# A nanobody against an SH3 domain-containing protein

The surface this nanobody covers is a patch of beta strands and neighbouring loops on an SH3 domain-containing protein from Streptosporangium carneum. It mixes aromatic and aliphatic side chains with polar and charged ones.

Target sequence: MNVAMTVKRRAALAVAAVAAATAMIGATPAHADSLCNVNQNTWVRNAPNGAVLYTIPAGGGFRLLWTEASGWSYGHGNSRPNGYIPAGHLYGCH

Starting nanobody: QVQLQESGGGLVQAGGSLRLSCAASGNLSSSDGVGWYRQAPGKEREFVAGIADGRTHYADSVKGRFTISRDNAKNTVYLQMNSLKPEDTAVYYCAATVERSDRRYWGQGTQVTVSS

All structures and binding effects here are predictions, not measurements, and may be mistaken. Numbering runs sequentially along each chain, with no antibody scheme. Each mutant is built on the running best, initially the starting nanobody, which cannot be placed reliably on the target. CDR1, CDR2 and CDR3 are its variable loops.

Mutant 1. For G33W/G50W/R100L, the predicted verdict is weaker binding. Two bulky tryptophans replace glycines in CDR1 and CDR2, and CDR3 loses a positive charge. With no dependable pose before or after, and all three swaps made together, none can be singled out.

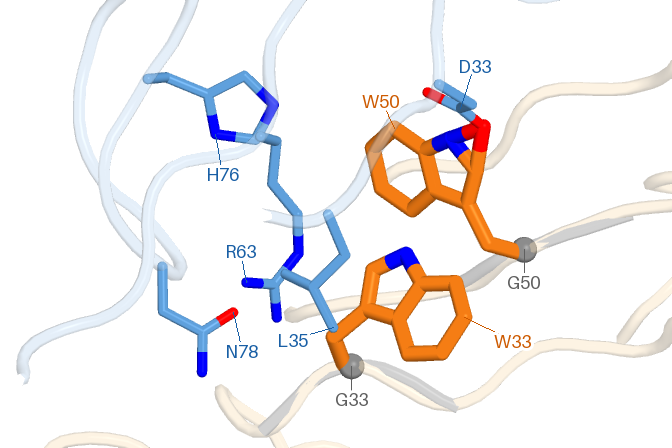
G50W and G33W near target Asp33, Arg63 and His76, with the old binder overlaid on the new pose, old side chains gray, new ones orange and target residues blue. Each close-up shows one of several predicted models, with close polar atoms joined by dashes; the text counts only contacts that most of the models share.

Mutant 2. One would expect R100Y to bind about as tightly as the running best. The arginine had no reliable placement, whereas the new CDR3 tyrosine rests against the target loop at Ser79, Arg80 and Pro81. A definite contact need not mean a better design, and the swap is not kept at this step.

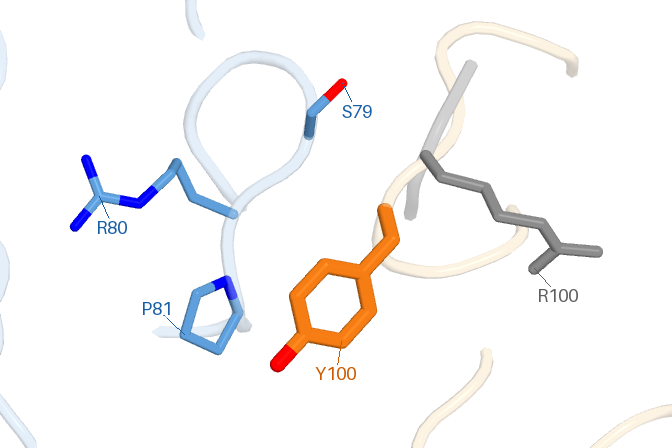
R100Y beside target Ser79, Arg80 and Pro81.

Mutant 3. Consider R103I, which is predicted to leave binding much as it is. A branched hydrocarbon replaces a charged CDR3 side chain, but the binder's position remains uncertain, so there are no contacts to compare.

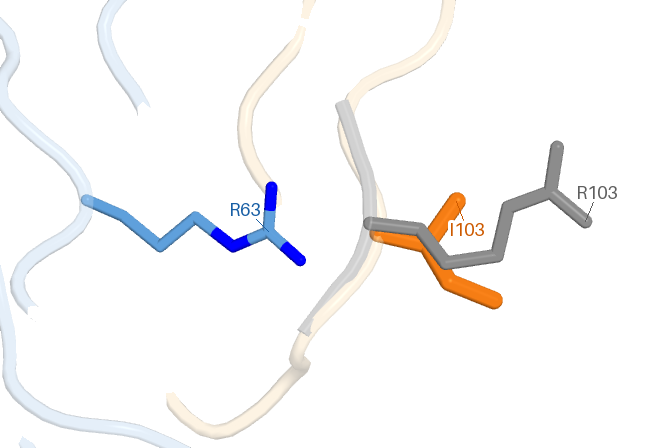
R103I near target Arg63, with the old binder overlaid on the new pose.

Mutant 4. With D53W/H57W/E99Q included, the binder is expected to underperform the running best. CDR2 gains two large rings, and CDR2 and CDR3 each lose a negative charge. No trustworthy pose shows which change matters.

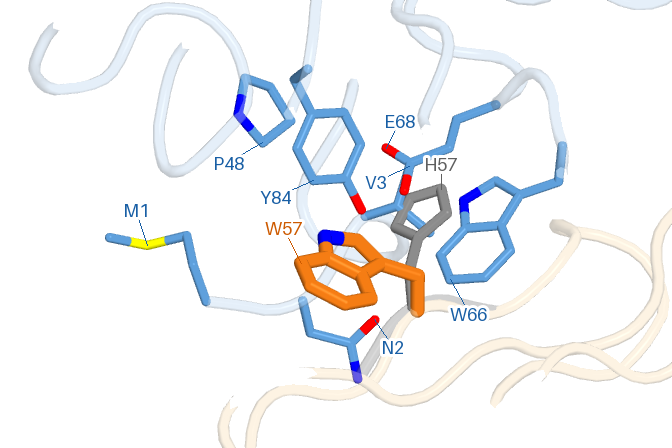
H57W near target Pro48, Trp66, Glu68 and Tyr84, with the old binder overlaid on the new pose.

Mutant 5. Taken on its own, R104T appears to disfavor binding in the prediction. A long, positive side chain near the end of CDR3 becomes short and neutral. Lost reach or lost charge could matter, but neither version docks convincingly.

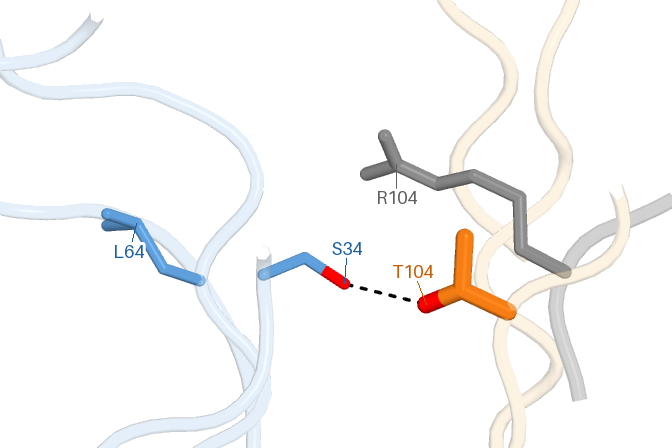
R104T beside target Ser34 and Leu64.

Mutant 6. R104K gives a binder modelled as likely looser than the running best. Again there are no reliable contacts. Lysine keeps the positive charge, which suggests that charge alone is not what arginine supplies here.

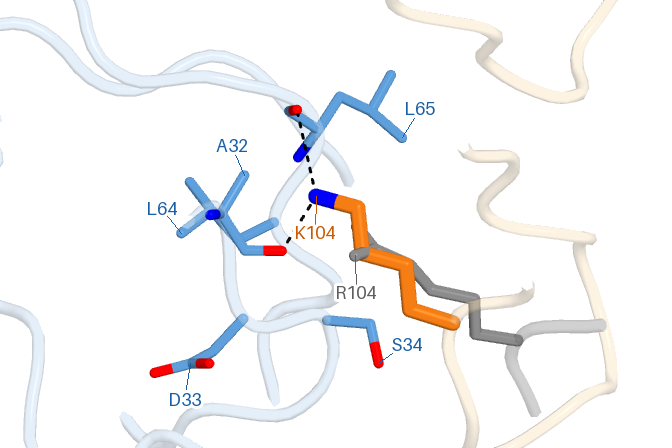
R104K near target Asp33, Ser34, Leu64 and Leu65.

Mutant 7. The computed verdict on R104S is that it destabilizes binding. The pose is still unresolved. Serine, threonine and lysine all lack arginine's flat, hydrogen-bonding end group, one possible reason for their shared result.

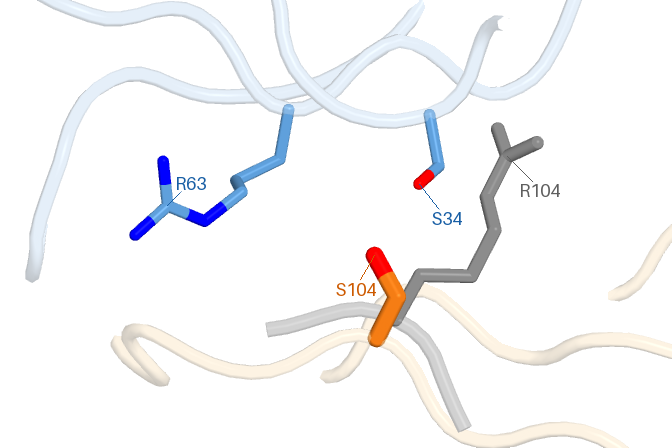
R104S near target Ser34 and Arg63, with the old binder overlaid on the new pose.

Mutant 8. One would expect G50F to hold the target more weakly than the running best does. A phenyl ring at the start of CDR2 needs far more room than glycine, but without a settled pose the cause stays unknown.

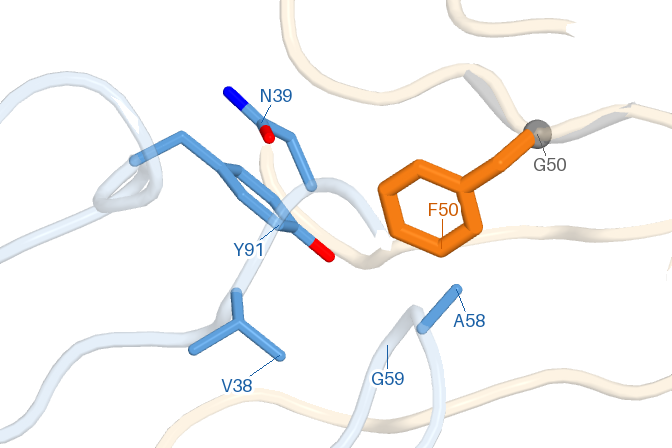
G50F near target Val38, Asn39 and Tyr91, with the old binder overlaid on the new pose.

Mutant 9. Consider R103E, which leaves predicted binding about the same. Neither version has a dependable placement. Since both removing and reversing the charge make little difference, binder position 103 seems tolerant, at least in the starting design.

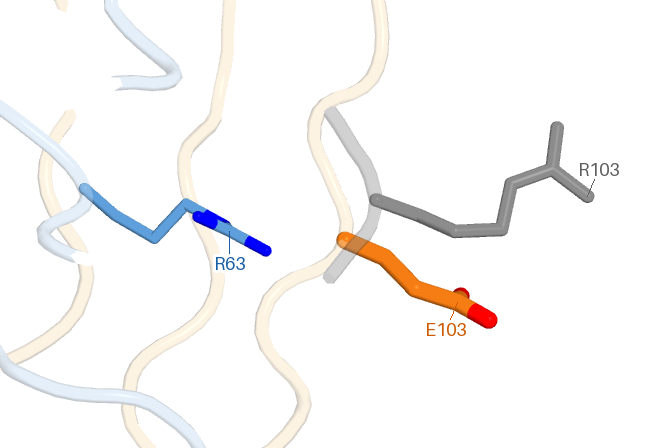
R103E beside target Arg63.

Mutant 10. With G50Y in place, the binder is predicted to track the running best closely. Tyrosine is phenylalanine plus a hydroxyl, so bulk alone cannot account for the G50F result. The pose is too uncertain to explain the difference.

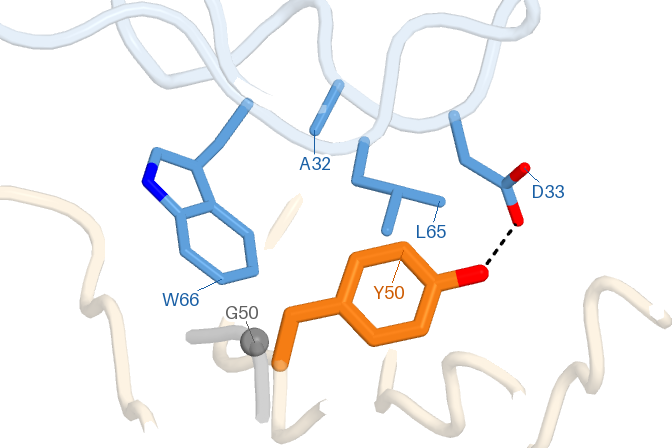
G50Y near target Ala32, Asp33, Leu65 and Trp66.

Mutant 11. By itself, S31Q appears neutral for computed binding. Lengthening this polar CDR1 side chain does not settle the nanobody on the target.

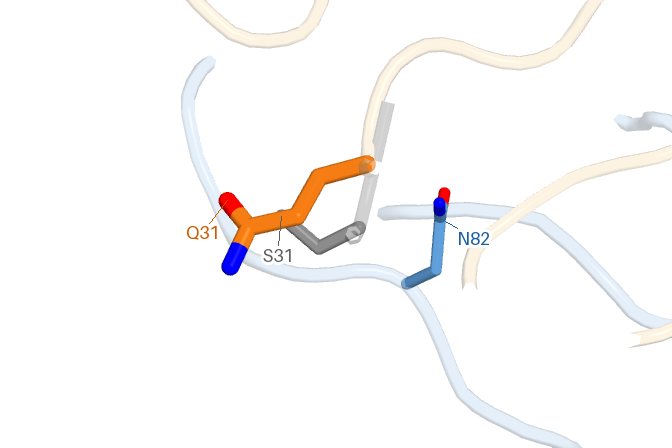
S31Q beside target Asn82.

Mutant 12. S31I/I51W/R55G is predicted to leave the binder looser than the running best. It adds hydrophobic bulk to CDR1 and CDR2 and removes a CDR2 arginine, with no credible contacts to separate the effects. The starting sequence remains the running best.

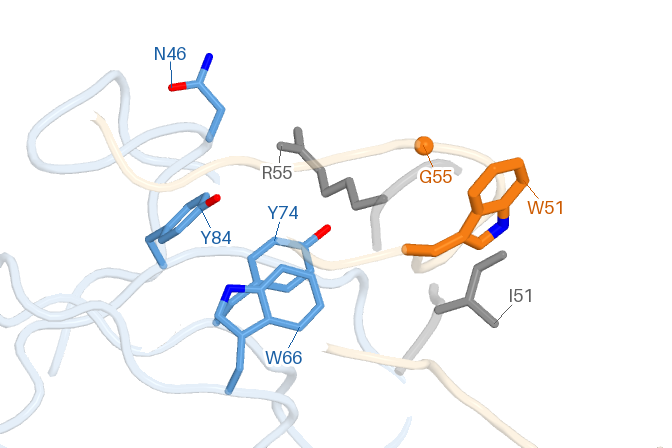
R55G and I51W near target Asn46, Trp66, Tyr74 and Tyr84.

Mutant 13. For D53G/V98L/R100Y, the predicted verdict is stronger binding, and all three swaps pass into the new running best. The previously unplaced binder now has a defined pose. In CDR3, the backbone of Leu98 hydrogen-bonds to target His76, and Tyr100 lies against target Ser79 and Arg80. Gly53 in CDR2 makes no lasting target contact. R100Y alone was about neutral, so one or both of the other swaps probably contribute, perhaps by shaping the loops or by working with the tyrosine.

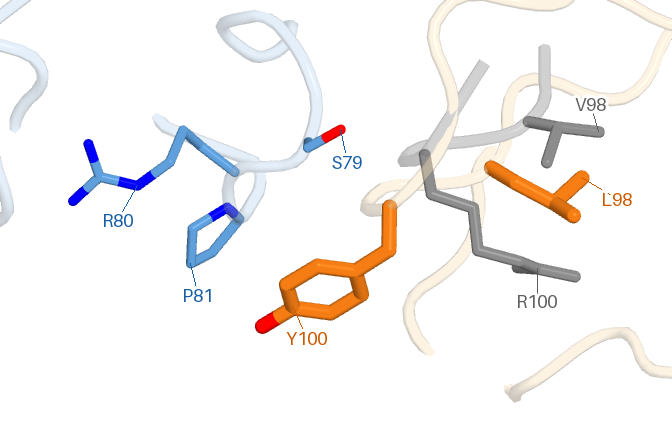
R100Y and V98L with target Ser79, Arg80 and Pro81.

Mutant 14. One would expect Y100Q to bind more weakly than the running best. The tyrosine lay against target Ser79 and Arg80, and with glutamine the whole pose becomes uncertain. A broad, rigid ring plausibly fits this loop better than a flexible amide does.

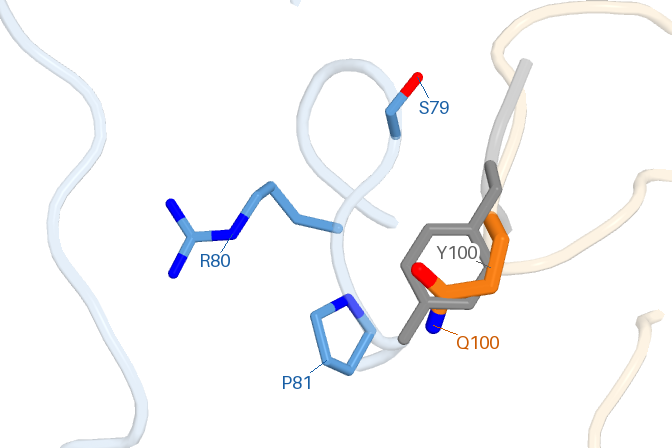
Y100Q beside target Ser79, Arg80 and Pro81.

Mutant 15. Consider Y100R/S101D/R104L, which greatly worsens predicted binding. Beforehand, binder Tyr100 met target Ser79 and Arg80, and binder Ser101 only grazed target His76 and Ser79. Binder Arg104 touched target Ser34 and hydrogen-bonded to the backbone of target Leu64, a bond that a leucine side chain cannot make. No reliable pose survives. Disturbing two CDR3 footholds at once may explain the size of the loss, though the swaps cannot be weighed separately.

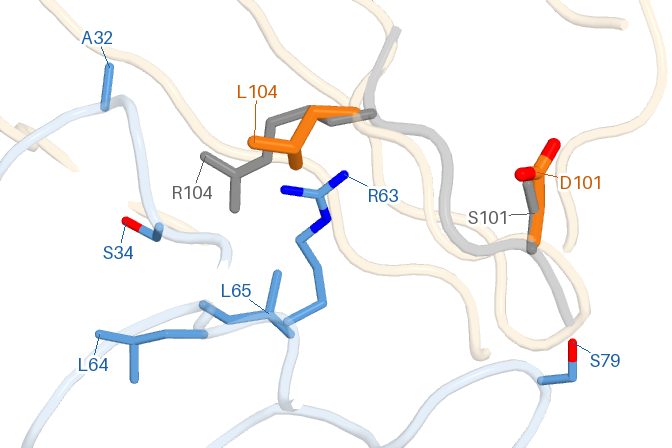
R104L and S101D near target Ser34, Arg63, Leu64 and Ser79, with the mutant overlaid on the earlier pose.

Mutant 16. As long as it carries G50R, the binder is expected to fall short of the running best. The glycine just brushes target Trp66, and with arginine the placement is no longer clear. A long, charged side chain may be hard to accommodate beside that ring.

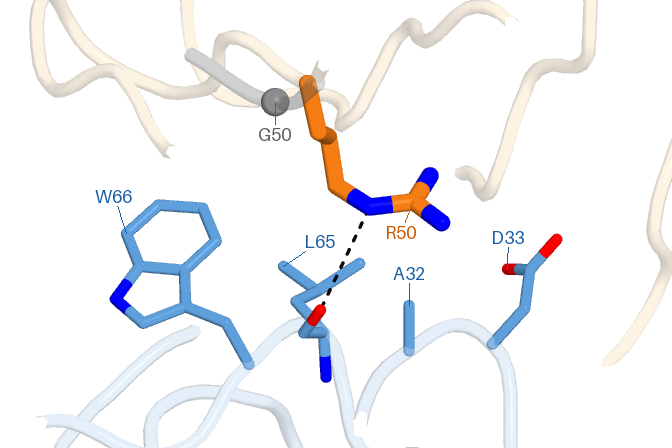
G50R near target Ala32, Asp33, Leu65 and Trp66.

Mutant 17. Taken alone, E99K appears to disfavor binding as modelled. Binder Glu99 uses its backbone to hydrogen-bond with target His76 and the backbone of target Arg80. It also nestles against target Pro81 and Asn82, bonding to both the backbone and side chain of the latter. With lysine, the pose loses definition. A likely reason is that lysine's charged end donates hydrogen bonds where glutamate's accepts them.

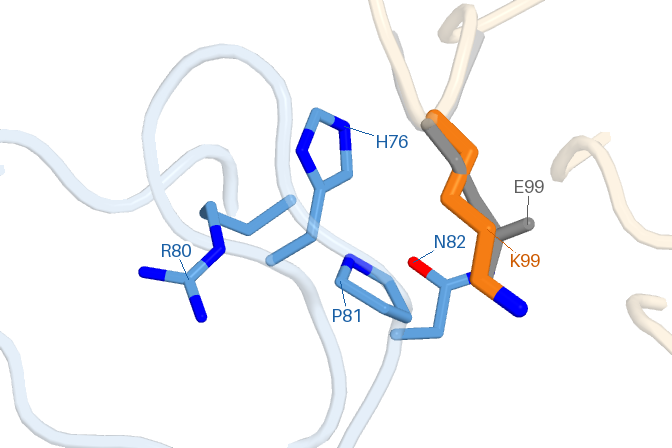
E99K near target His76, Arg80, Pro81 and Asn82, with the mutant overlaid on the earlier pose.

Mutant 18. T97L gives a binder predicted to be far tighter than the running best, and it is carried forward. The CDR3 threonine already contacted target Arg63, Leu65 and His76. Leucine keeps those partners, reaches target Gly75, and hydrogen-bonds through its backbone to target Asn82. The larger, nonpolar side chain probably fills this patch of strands more completely. The pose also shifts: binder Ala52 meets target Tyr74, and binder Tyr100 forms a backbone-to-backbone hydrogen bond with target Arg80. Binder Arg55 moves onto target Pro48, giving up target Trp66 and a bond to the backbone of target Asn46, while binder Arg45 leaves target Ala32. The gain may therefore be spread well beyond the swapped residue.

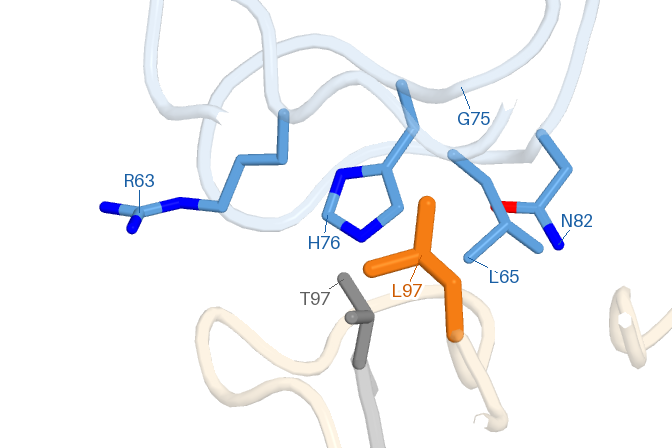
T97L with target Arg63, Leu65, Gly75, His76 and Asn82.

Mutant 19. The computed verdict on R104H is that it stabilizes binding, and the swap is kept. In the current pose, the arginine touches target Asp33, forms a salt bridge with it, and hydrogen-bonds to the backbone of target Leu64. Histidine keeps both partners, trades the salt bridge for a hydrogen bond, and also leans on target Arg63. Elsewhere, binder Ala52 gains contact with target Trp66, while binder Asp102 loses its packing and salt bridge with target Arg63 and its bond to the backbone of target Ser79. Like arginine, histidine offers a flat group with nitrogen donors, which may be what the earlier replacements lacked, although they were tried in different backgrounds. Notice that a design can lose salt bridges and still improve.

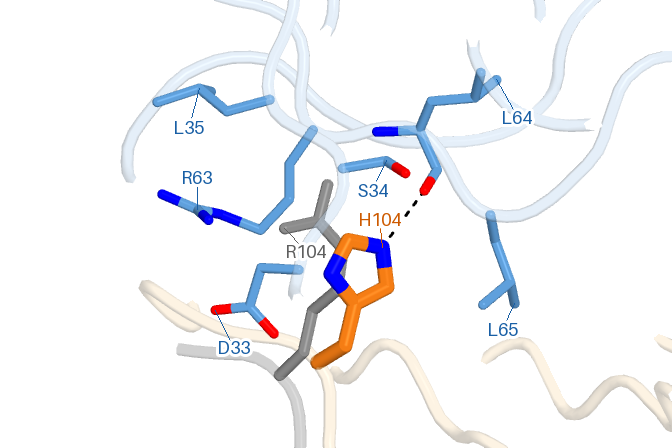
R104H with target Asp33, Ser34, Arg63 and Leu64.

The best design overall is mutant 19, which carries D53G/T97L/V98L/R100Y/R104H relative to the start. Its predicted binding is far better than that of the starting nanobody, and its interface is modelled with confidence.

Final sequence: QVQLQESGGGLVQAGGSLRLSCAASGNLSSSDGVGWYRQAPGKEREFVAGIAGGRTHYADSVKGRFTISRDNAKNTVYLQMNSLKPEDTAVYYCAALLEYSDRHYWGQGTQVTVSS

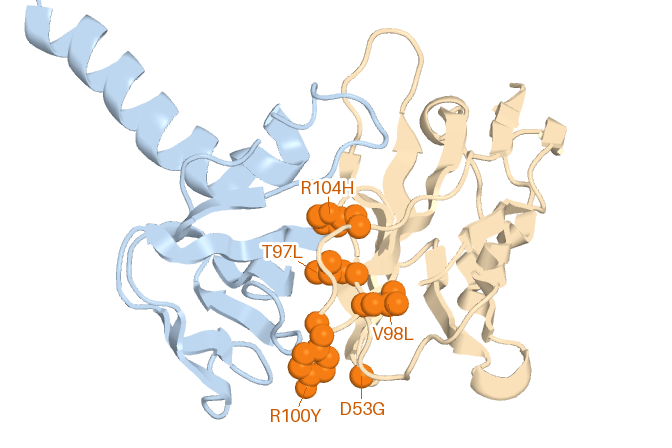
The whole final complex, with the target pale blue, the binder pale orange and the side chains that differ from the start as orange spheres.

For this target, the predictions favor an interface led by CDR3. Binder position 97 does best with leucine, a nonpolar side chain lying against target Arg63, Leu65, Gly75 and His76. Position 99 favors glutamate, an acceptor for hydrogen bonds from target Asn82. Once the pose is established, position 100 favors tyrosine's ring against target Ser79 to Pro81. Position 104 favors a flat hydrogen-bond donor, preferably histidine, facing target Asp33 and the Leu64 backbone. Loop shape probably matters too, since the backbones of binder residues 97, 98, 100, 101 and 102 all bond to the target.

Around this core in the model, binder Phe47 and Ala52 meet target Trp66, and binder Arg55 pairs with target Glu68 and hydrogen-bonds to target Tyr84. Binder Ser31, Tyr37 and His57 add further hydrogen bonds. Binder Gly53 and Leu98 belong to the favored design, though their individual worth is untested.

The predictions argue against lysine at binder position 99, glutamine at 100, and threonine, serine or lysine at 104. They also favor leaving glycine at 50, where phenylalanine and arginine fare worse and tyrosine brings no gain.